Q: What surface does the binder cover on its target, a Mut7-C RNAse domain-containing protein from Bacteria candidate phyla?

Target sequence: MRFIADGMLGGLGRVLRMLGIDCSHFSGPAVQLLLIAKRENRIILTRNTRLKGRKGVIFISSQRIIDQLKELNQNCDIKKLIRPLTRCLICNVEIVPIDKEAVKERIPYYTYLHFDEFYTCPSCHRIYWNGSHRKGMEERVQSYLDALT

Starting binder: MKEFKHDFDDLDDFLLMFALYILEGKADSVNIEKYKNSKSDSLKWLFKEMQEYFKKQGYKLYRKGNTIYAEKL

Structure prediction before any mutation:
């Protein structure tokens, strides 16, 4: 199950990618959104009332991210899709392992010294590792999971 | 003339698949008689949005009776 978030739901889209859920983003005319979603077999997440009630469209009325996640989960069970921190937040692709020595010149020296496992986005080449930022994100992920139960 | 002959229960699916076929050069007309009694607003709204989108892509979409045509400009 894969999603596409419209321009009004960019924040929800980023949180879904943080949860490891395949959710692309498109900001533009509604017909182009419909065509992209049809071609790519994606469920549309939108706040556009013109699209409400159409097949393959989930209308999200809530303003707050937590409430948007609950609203989405009521429309389809997303909990089984959750694979936290396995997907690039920007490019919406799965991150892959990369050799520590291959990224040595692109990370802080403290990071090189204290961490051994590194991942990269194969599209944008952003580097990920299990530092304090990731631990904060793991706590935020847990709060999202708790809200969905 | 390349008629779109695929069948769908949903008018939105039908129109969107026709649109994708236009963009791929696989179709330039479609008969919509099956949907003439549809309660969906798609022939009023989605078709109008498609006309505007396709004009920017170099196509004129227009309806004559129960047939929609795509004409390359």

A: Two binder helices cover a largely helical patch, where the target's hydrophobic Ala30, Val31, Leu34, Leu35 and Leu51 lie beside its basic Lys38, Arg39, Arg50, Arg54 and Lys55. All structures and binding outcomes here are computed, not measured.

Q: The first mutant changes the binder by Met17Ala, Ser29Val, Ser38Thr and Met50Leu. Met17 rests against target Lys38, Met50 grazes target Val31, and neither serine makes lasting contact. What happens?

A: It scores above the start and becomes the template. Leu50 sits against target Val31 and Leu35, while Ala17 only brushes Lys38. Branched leucine may fit this hydrophobic patch more snugly, though no change is tested alone.

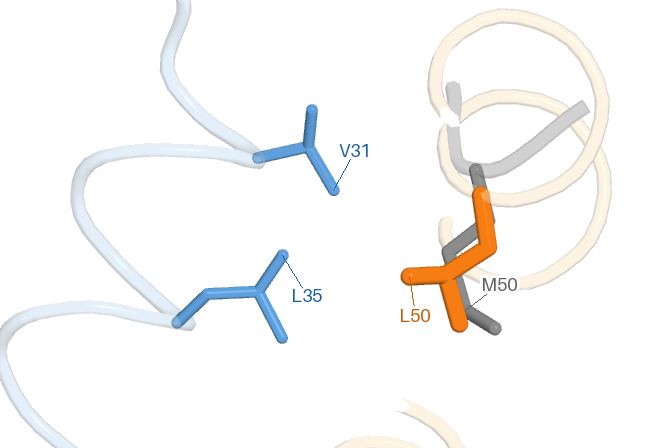
Met50Leu beside target Val31 and Leu35, with the old side chain gray, the new one orange and target residues blue. Here and below, any dashes link polar atoms that lie close in one sampled model; the text follows the consensus of the predictions, so the two can differ.

Q: What about Glu3Val in a loop and Leu43Phe in helix 2, both off the interface?

A: Predicted affinity increases, and this becomes the template. Neither new residue contacts the target, but binder Ser42 gains hydrogen bonds to target Arg54 as binder Asp41 loses its salt bridge there. The effect is presumably indirect.

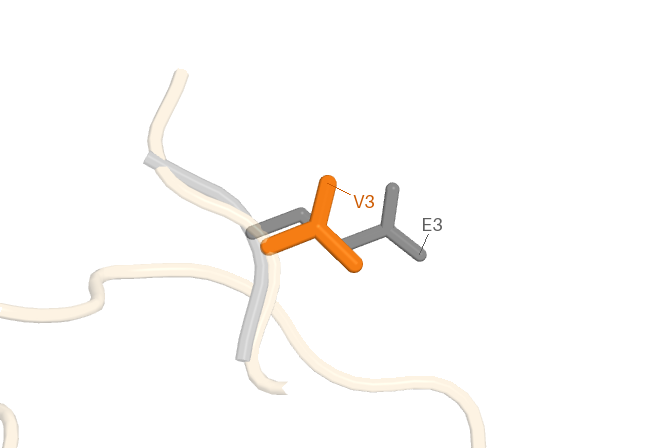
Glu3Val, with no target residue close enough to draw.

Q: Next come Phe8His, Asp10Glu, Leu16Met and Glu49Arg. On the target, Phe8 touches Lys38, Asp10 touches Lys55, Leu16 covers Leu34, Leu35 and Lys38, and Glu49 meets Val31.

A: The modelled interaction gets weaker, so the template stays. Glu10 and Met16 keep their partners, but His8 and Arg49 hardly reach theirs, and the binder's Trp45 and Leu50 lose target Ala30 and Leu35, respectively. Looser packing may be responsible.

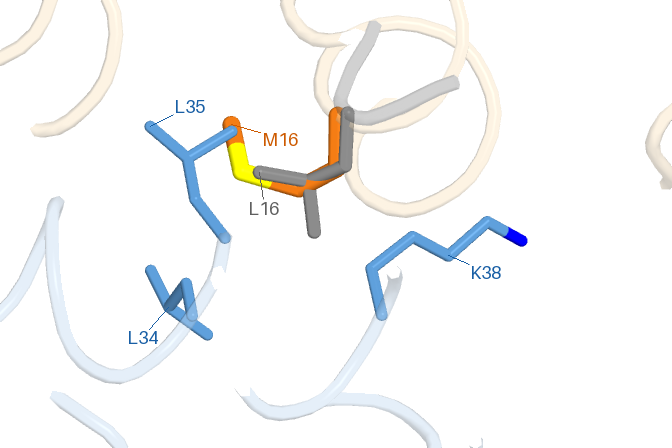
Leu16Met with target Leu34, Leu35 and Lys38.

Q: And Ile22Val in helix 1 with Asn37Gly in a loop? Neither position has a steady target partner.

A: The pair is predicted to be neutral and is not kept. The smaller residues make no contact either.

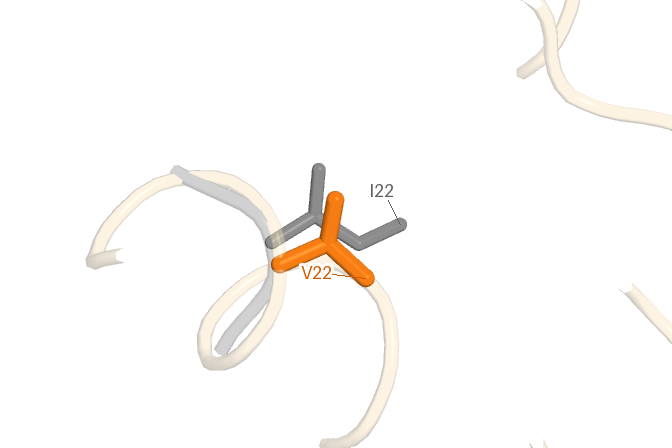
Ile22Val, with no target residue within drawing range.

Q: Lys56Ser and Lys64Glu replace lysines off the interface, in helix 2 and strand 2. Does charge matter there?

A: The mutant scores about level with the template, which stays. Both new residues are probably too far from the basic patch to matter.

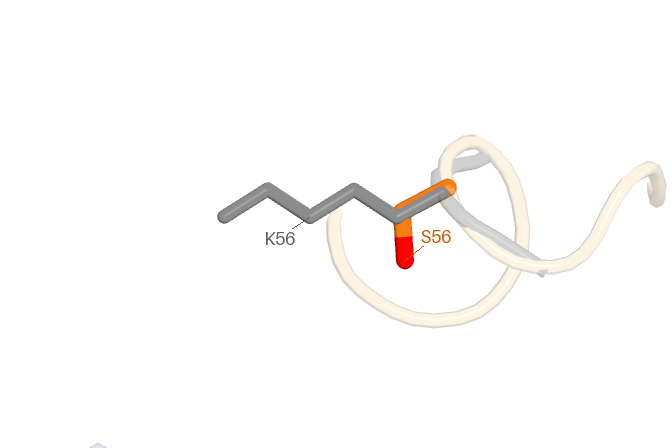
Lys56Ser, with no target residue near enough to show.

Q: Consider Asp12Glu, Ala17Tyr, Trp45Val and Tyr53Gln. Asp12 forms a salt bridge with target Arg54, and Ala17 brushes Lys38. Trp45 lies against the target's Ala30, Leu34, Arg50, Leu51 and Arg54, and Tyr53 against its Val31 and Leu35.

A: This is strongly disfavored by the calculation, and no reliable binding arrangement emerges. Valine cannot match tryptophan's broad ring, which suits both hydrophobic residues and arginine stems, but the other changes may contribute.

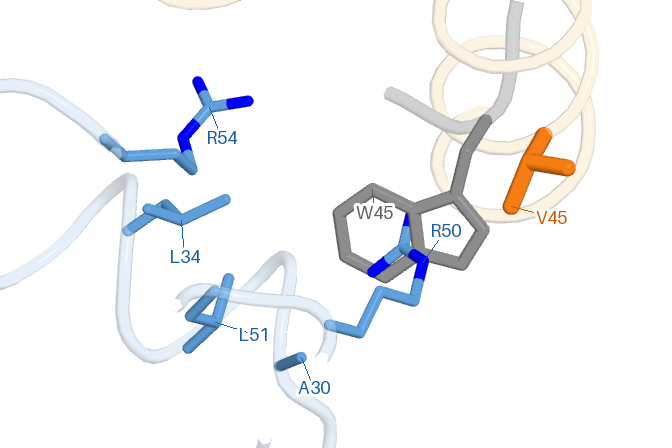
Trp45Val with target Ala30, Leu34, Arg50, Leu51 and Arg54.

Q: What of Leu11Pro and Ala17Met in helix 1? Leu11 has no target partner, and Ala17 just reaches target Lys38.

A: Predicted affinity decreases sharply, and the binder's placement becomes uncertain. The starting design accommodates Met17, so the likelier cause is proline disturbing the beginning of the helix.

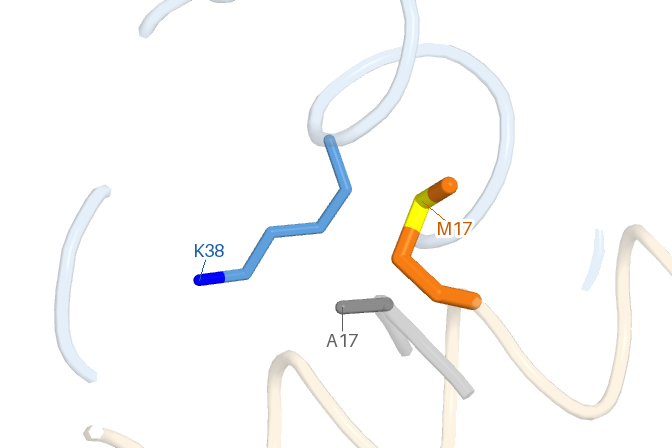
Ala17Met beside target Lys38.

Q: How do Lys5Val in a loop and Phe54Leu in helix 2 fare? Neither binder residue engages the target.

A: The modelled interaction is essentially unchanged, as is the template. Their replacements also stay off the interface.

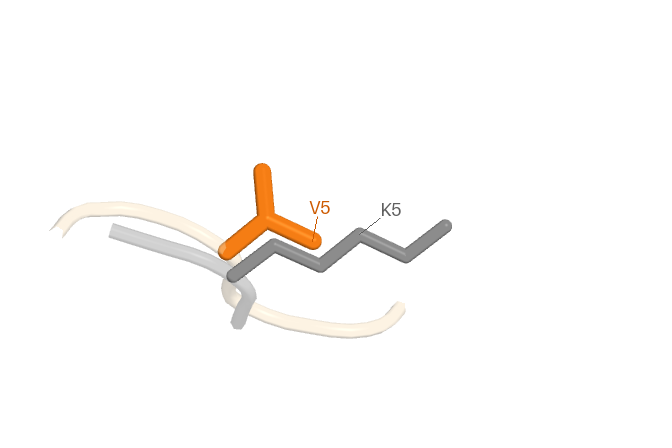
Lys5Val, with no target residue close enough to appear.

Q: Suppose Ile22Val is paired with Lys48Ser in helix 2, another position without target contact.

A: The calculation has no real preference, and the template stands. Neither new residue gains a partner, and valine again seems tolerated at 22.

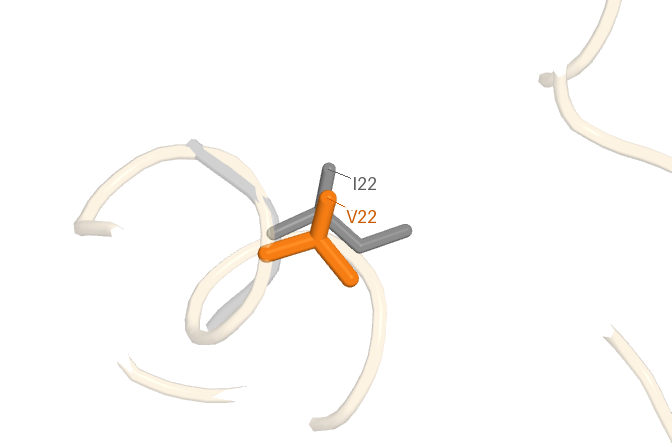
Ile22Val, with no target residue in range.

Q: Now take Leu16Phe, Leu20Pro, Trp45Leu and Leu50Met. Leu16 and Trp45 cover the hydrophobic patch, Leu20 touches target Leu35, Lys38 and Arg39, and Leu50 touches target Val31 and Leu35.

A: The mutant scores far below the template, with no trustworthy docking. Proline probably disrupts helix 1 while the tryptophan's broad surface is lost, though the effects cannot be separated.

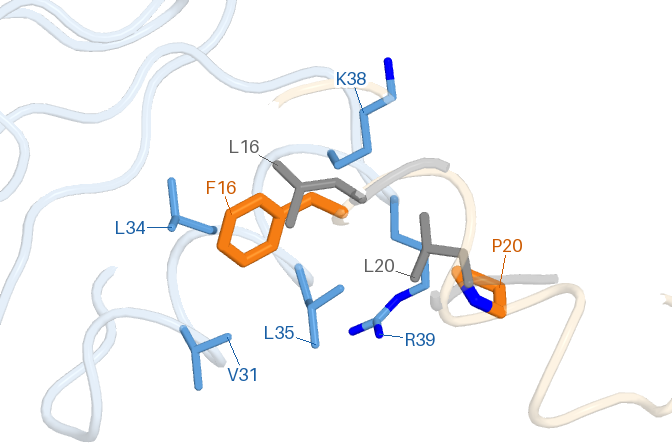
Leu16Phe and Leu20Pro, overlaid on the template's pose, with target Val31, Leu34, Leu35, Lys38 and Arg39.

Q: What about Ala19Gln and Leu46Asn? Ala19 skims target Leu35, and Leu46 skims target Val31, Leu34 and Arg54.

A: They are predicted to be highly deleterious, leaving the complex poorly defined. Despite their light contacts, these positions may need nonpolar side chains to pack the helices beside the hydrophobic patch.

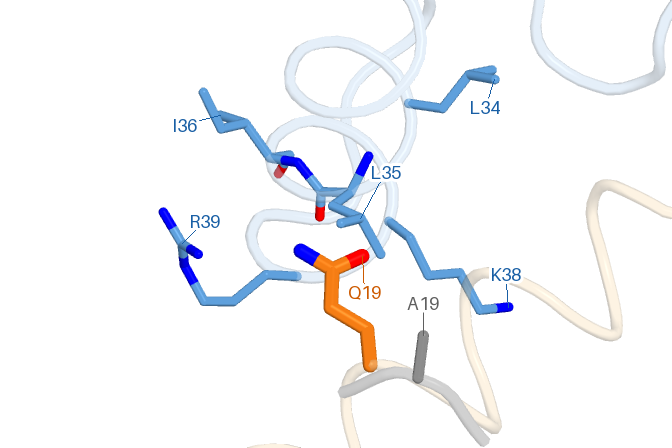
Ala19Gln, superimposed on the template's pose, with target Leu34, Leu35, Ile36, Lys38 and Arg39.

Q: Asp7Lys, Asp28Ser, Glu52Lys and Lys64Glu all alter charges outside the interface. What follows?

A: Predicted affinity holds about steady, and the template is retained. No new residue contacts the target, again suggesting that peripheral charge matters little.

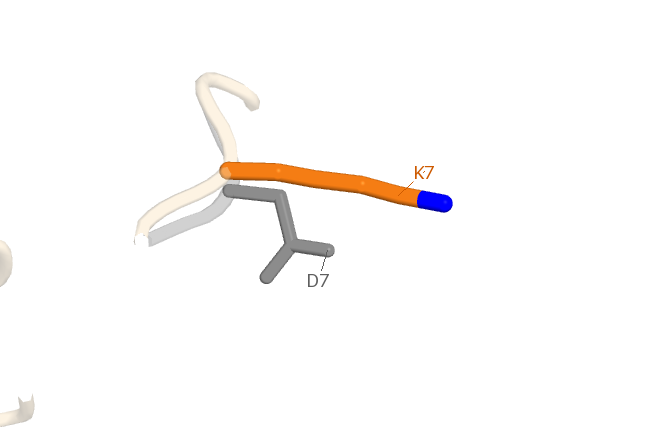
Asp7Lys, with no target residue near enough to draw.

Q: And Leu16Trp with Ala17Tyr? Leu16 lies on target Leu34, Leu35 and Lys38, and Ala17 grazes that lysine.

A: The modelled interaction gets much weaker, and no dependable arrangement is found. Adjacent bulky rings may crowd helix 1 away from the target.

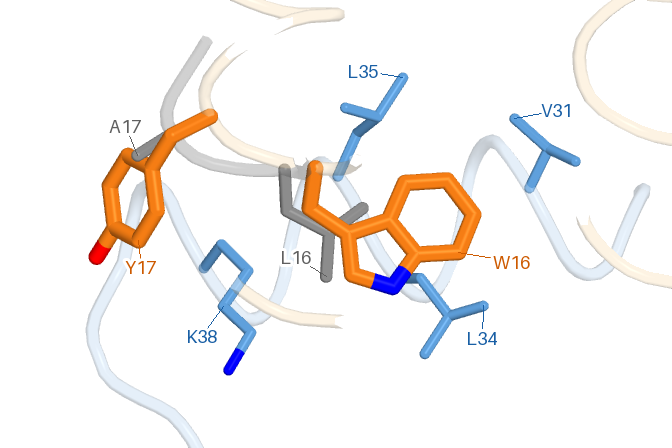
Leu16Trp and Ala17Tyr with target Val31, Leu34, Leu35 and Lys38.

Q: In Phe8Ile with Leu50Val, the old residues touch target Lys38 and target Val31 and Leu35, respectively. How does that compare?

A: It scores about the same, so the template stays. Ile8 loses Lys38, Val50 keeps only Val31, and binder Glu49 slips off Val31. The contacts do not explain why this costs so little.

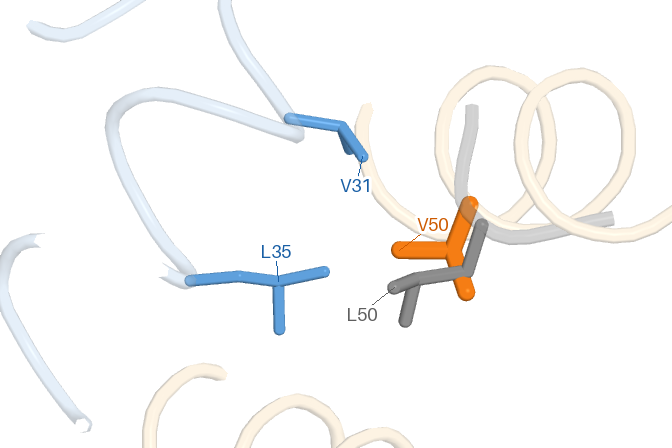
Leu50Val with target Val31 and Leu35.

Q: Next are Asp10Pro and Leu16Lys. Asp10 touches target Lys55, and Leu16 spans target Leu34, Leu35 and Lys38.

A: Predicted affinity decreases greatly, and the binder shifts. Pro10 loses its partner, and Lys16 keeps the leucines but not Lys38, while binder Ala19 settles against Leu35. A positive charge probably sits poorly between hydrophobic residues and a target lysine, though proline may contribute.

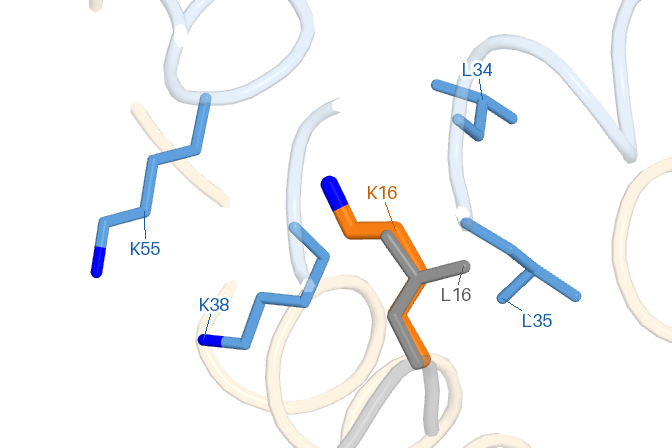
Leu16Lys with target Leu34, Leu35, Lys38 and Lys55.

Q: What do Leu20Gln and Leu46Tyr do? Leu20 meets target Leu35, Lys38 and Arg39, while Leu46 lightly touches target Val31, Leu34 and Arg54.

A: The calculation heavily disfavors them. Gln20 retains only a faint contact with Leu35. Tyr46 presses against Leu34 and Arg54, but binder Trp45 loses Arg54, Ser42 loses its backbone hydrogen bond there, and Asp10 leaves target Lys55. Glutamine likely sacrifices hydrophobic cover while tyrosine displaces its neighbors.

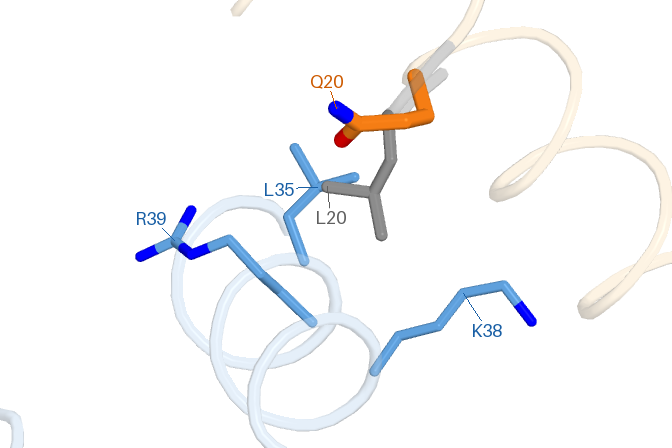
Leu20Gln with target Leu35, Lys38 and Arg39.

Q: Consider Asp13Asn, Trp45Tyr, Leu46Gln and Leu50Lys. Asp13 forms salt bridges with target Lys38 and Lys55, and the others line the hydrophobic patch, Leu46 only lightly.

A: The mutant scores far below the template and cannot be placed reliably. Removing a complementary charge while making helix 2's face more polar plausibly undermines both kinds of attraction.

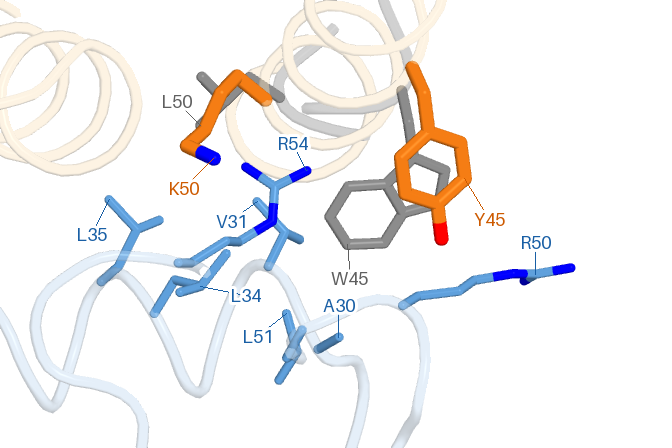
Trp45Tyr and Leu50Lys, laid over the template's pose, with target Ala30, Val31, Leu34, Leu35, Arg50, Leu51 and Arg54.

Q: What about Asp12Tyr, Leu20Glu, Ser42Tyr and Tyr53Gln? Asp12 and Ser42 hold target Arg54, Leu20 covers target Leu35, Lys38 and Arg39, and Tyr53 covers target Val31 and Leu35.

A: The combination is predicted to be severely deleterious, with no credible binding geometry. It probably costs both the polar grip on Arg54 and the cover over Leu35.

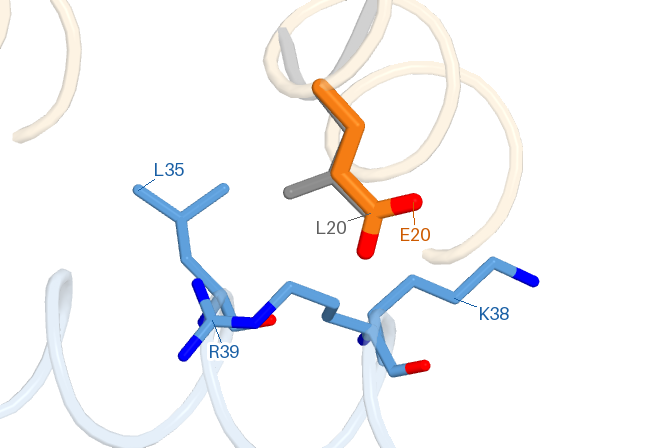
Leu20Glu, overlaid on the template's pose, with target Leu35, Lys38 and Arg39.

Q: And Asp12Glu with Leu50Val? Asp12 pairs with target Arg54, and Leu50 touches target Val31 and Leu35.

A: The modelled interaction gets weaker. Glu12 keeps the salt bridge, but Val50 loses Leu35. Binder Ser42 loses its backbone hydrogen bond to Arg54, Trp45 leaves target Ala30, and Glu49 leaves Val31, although Asp13 packs closer to target Lys38. Since Val50 is tolerated alongside Ile8, the longer glutamate is the likelier cause.

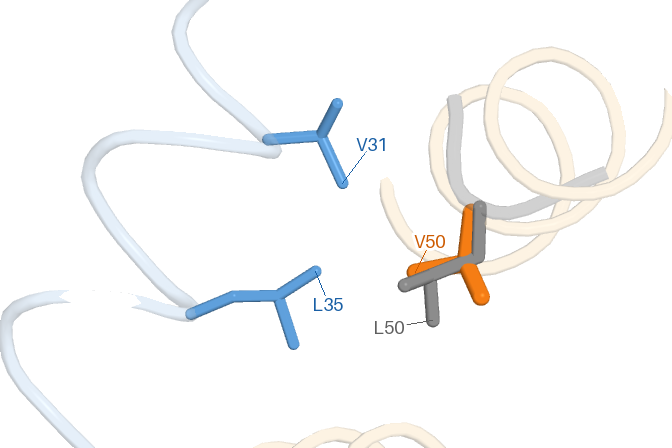
Leu50Val beside target Val31 and Leu35.

Q: Which design is best overall?

A: The second mutant, carrying Glu3Val, Met17Ala, Ser29Val, Ser38Thr, Leu43Phe and Met50Leu. It scores far above the start, with a confidently predicted interface.

Final binder: MKVFKHDFDDLDDFLLAFALYILEGKADVVNIEKYKNTKSDSFKWLFKELQEYFKKQGYKLYRKGNTIYAEKL

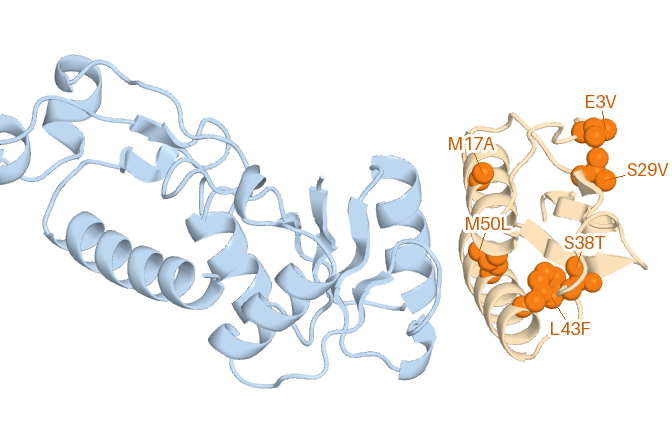
The final complex, with the target pale blue, the binder pale orange and side chains that differ from the start as orange spheres.

Q: What does this target want from a binder?

A: The predictions favor hydrophobic cover with an acidic edge. On the binder, that means a broad ring at Trp45, medium aliphatic side chains at Leu16, Leu20 and Leu50, and Tyr53 over target Val31 and Leu35. Asp13 pairs with target Lys38 and Lys55, while short Asp12 and small, polar Ser42 hold target Arg54.

Judging from combined changes, the predictions disfavor proline in helix 1, bulky rings at 16 and 17, and polar or charged replacements at 16, 19, 20, 46 and 50. Most changes tried away from the interface are predicted to be neutral.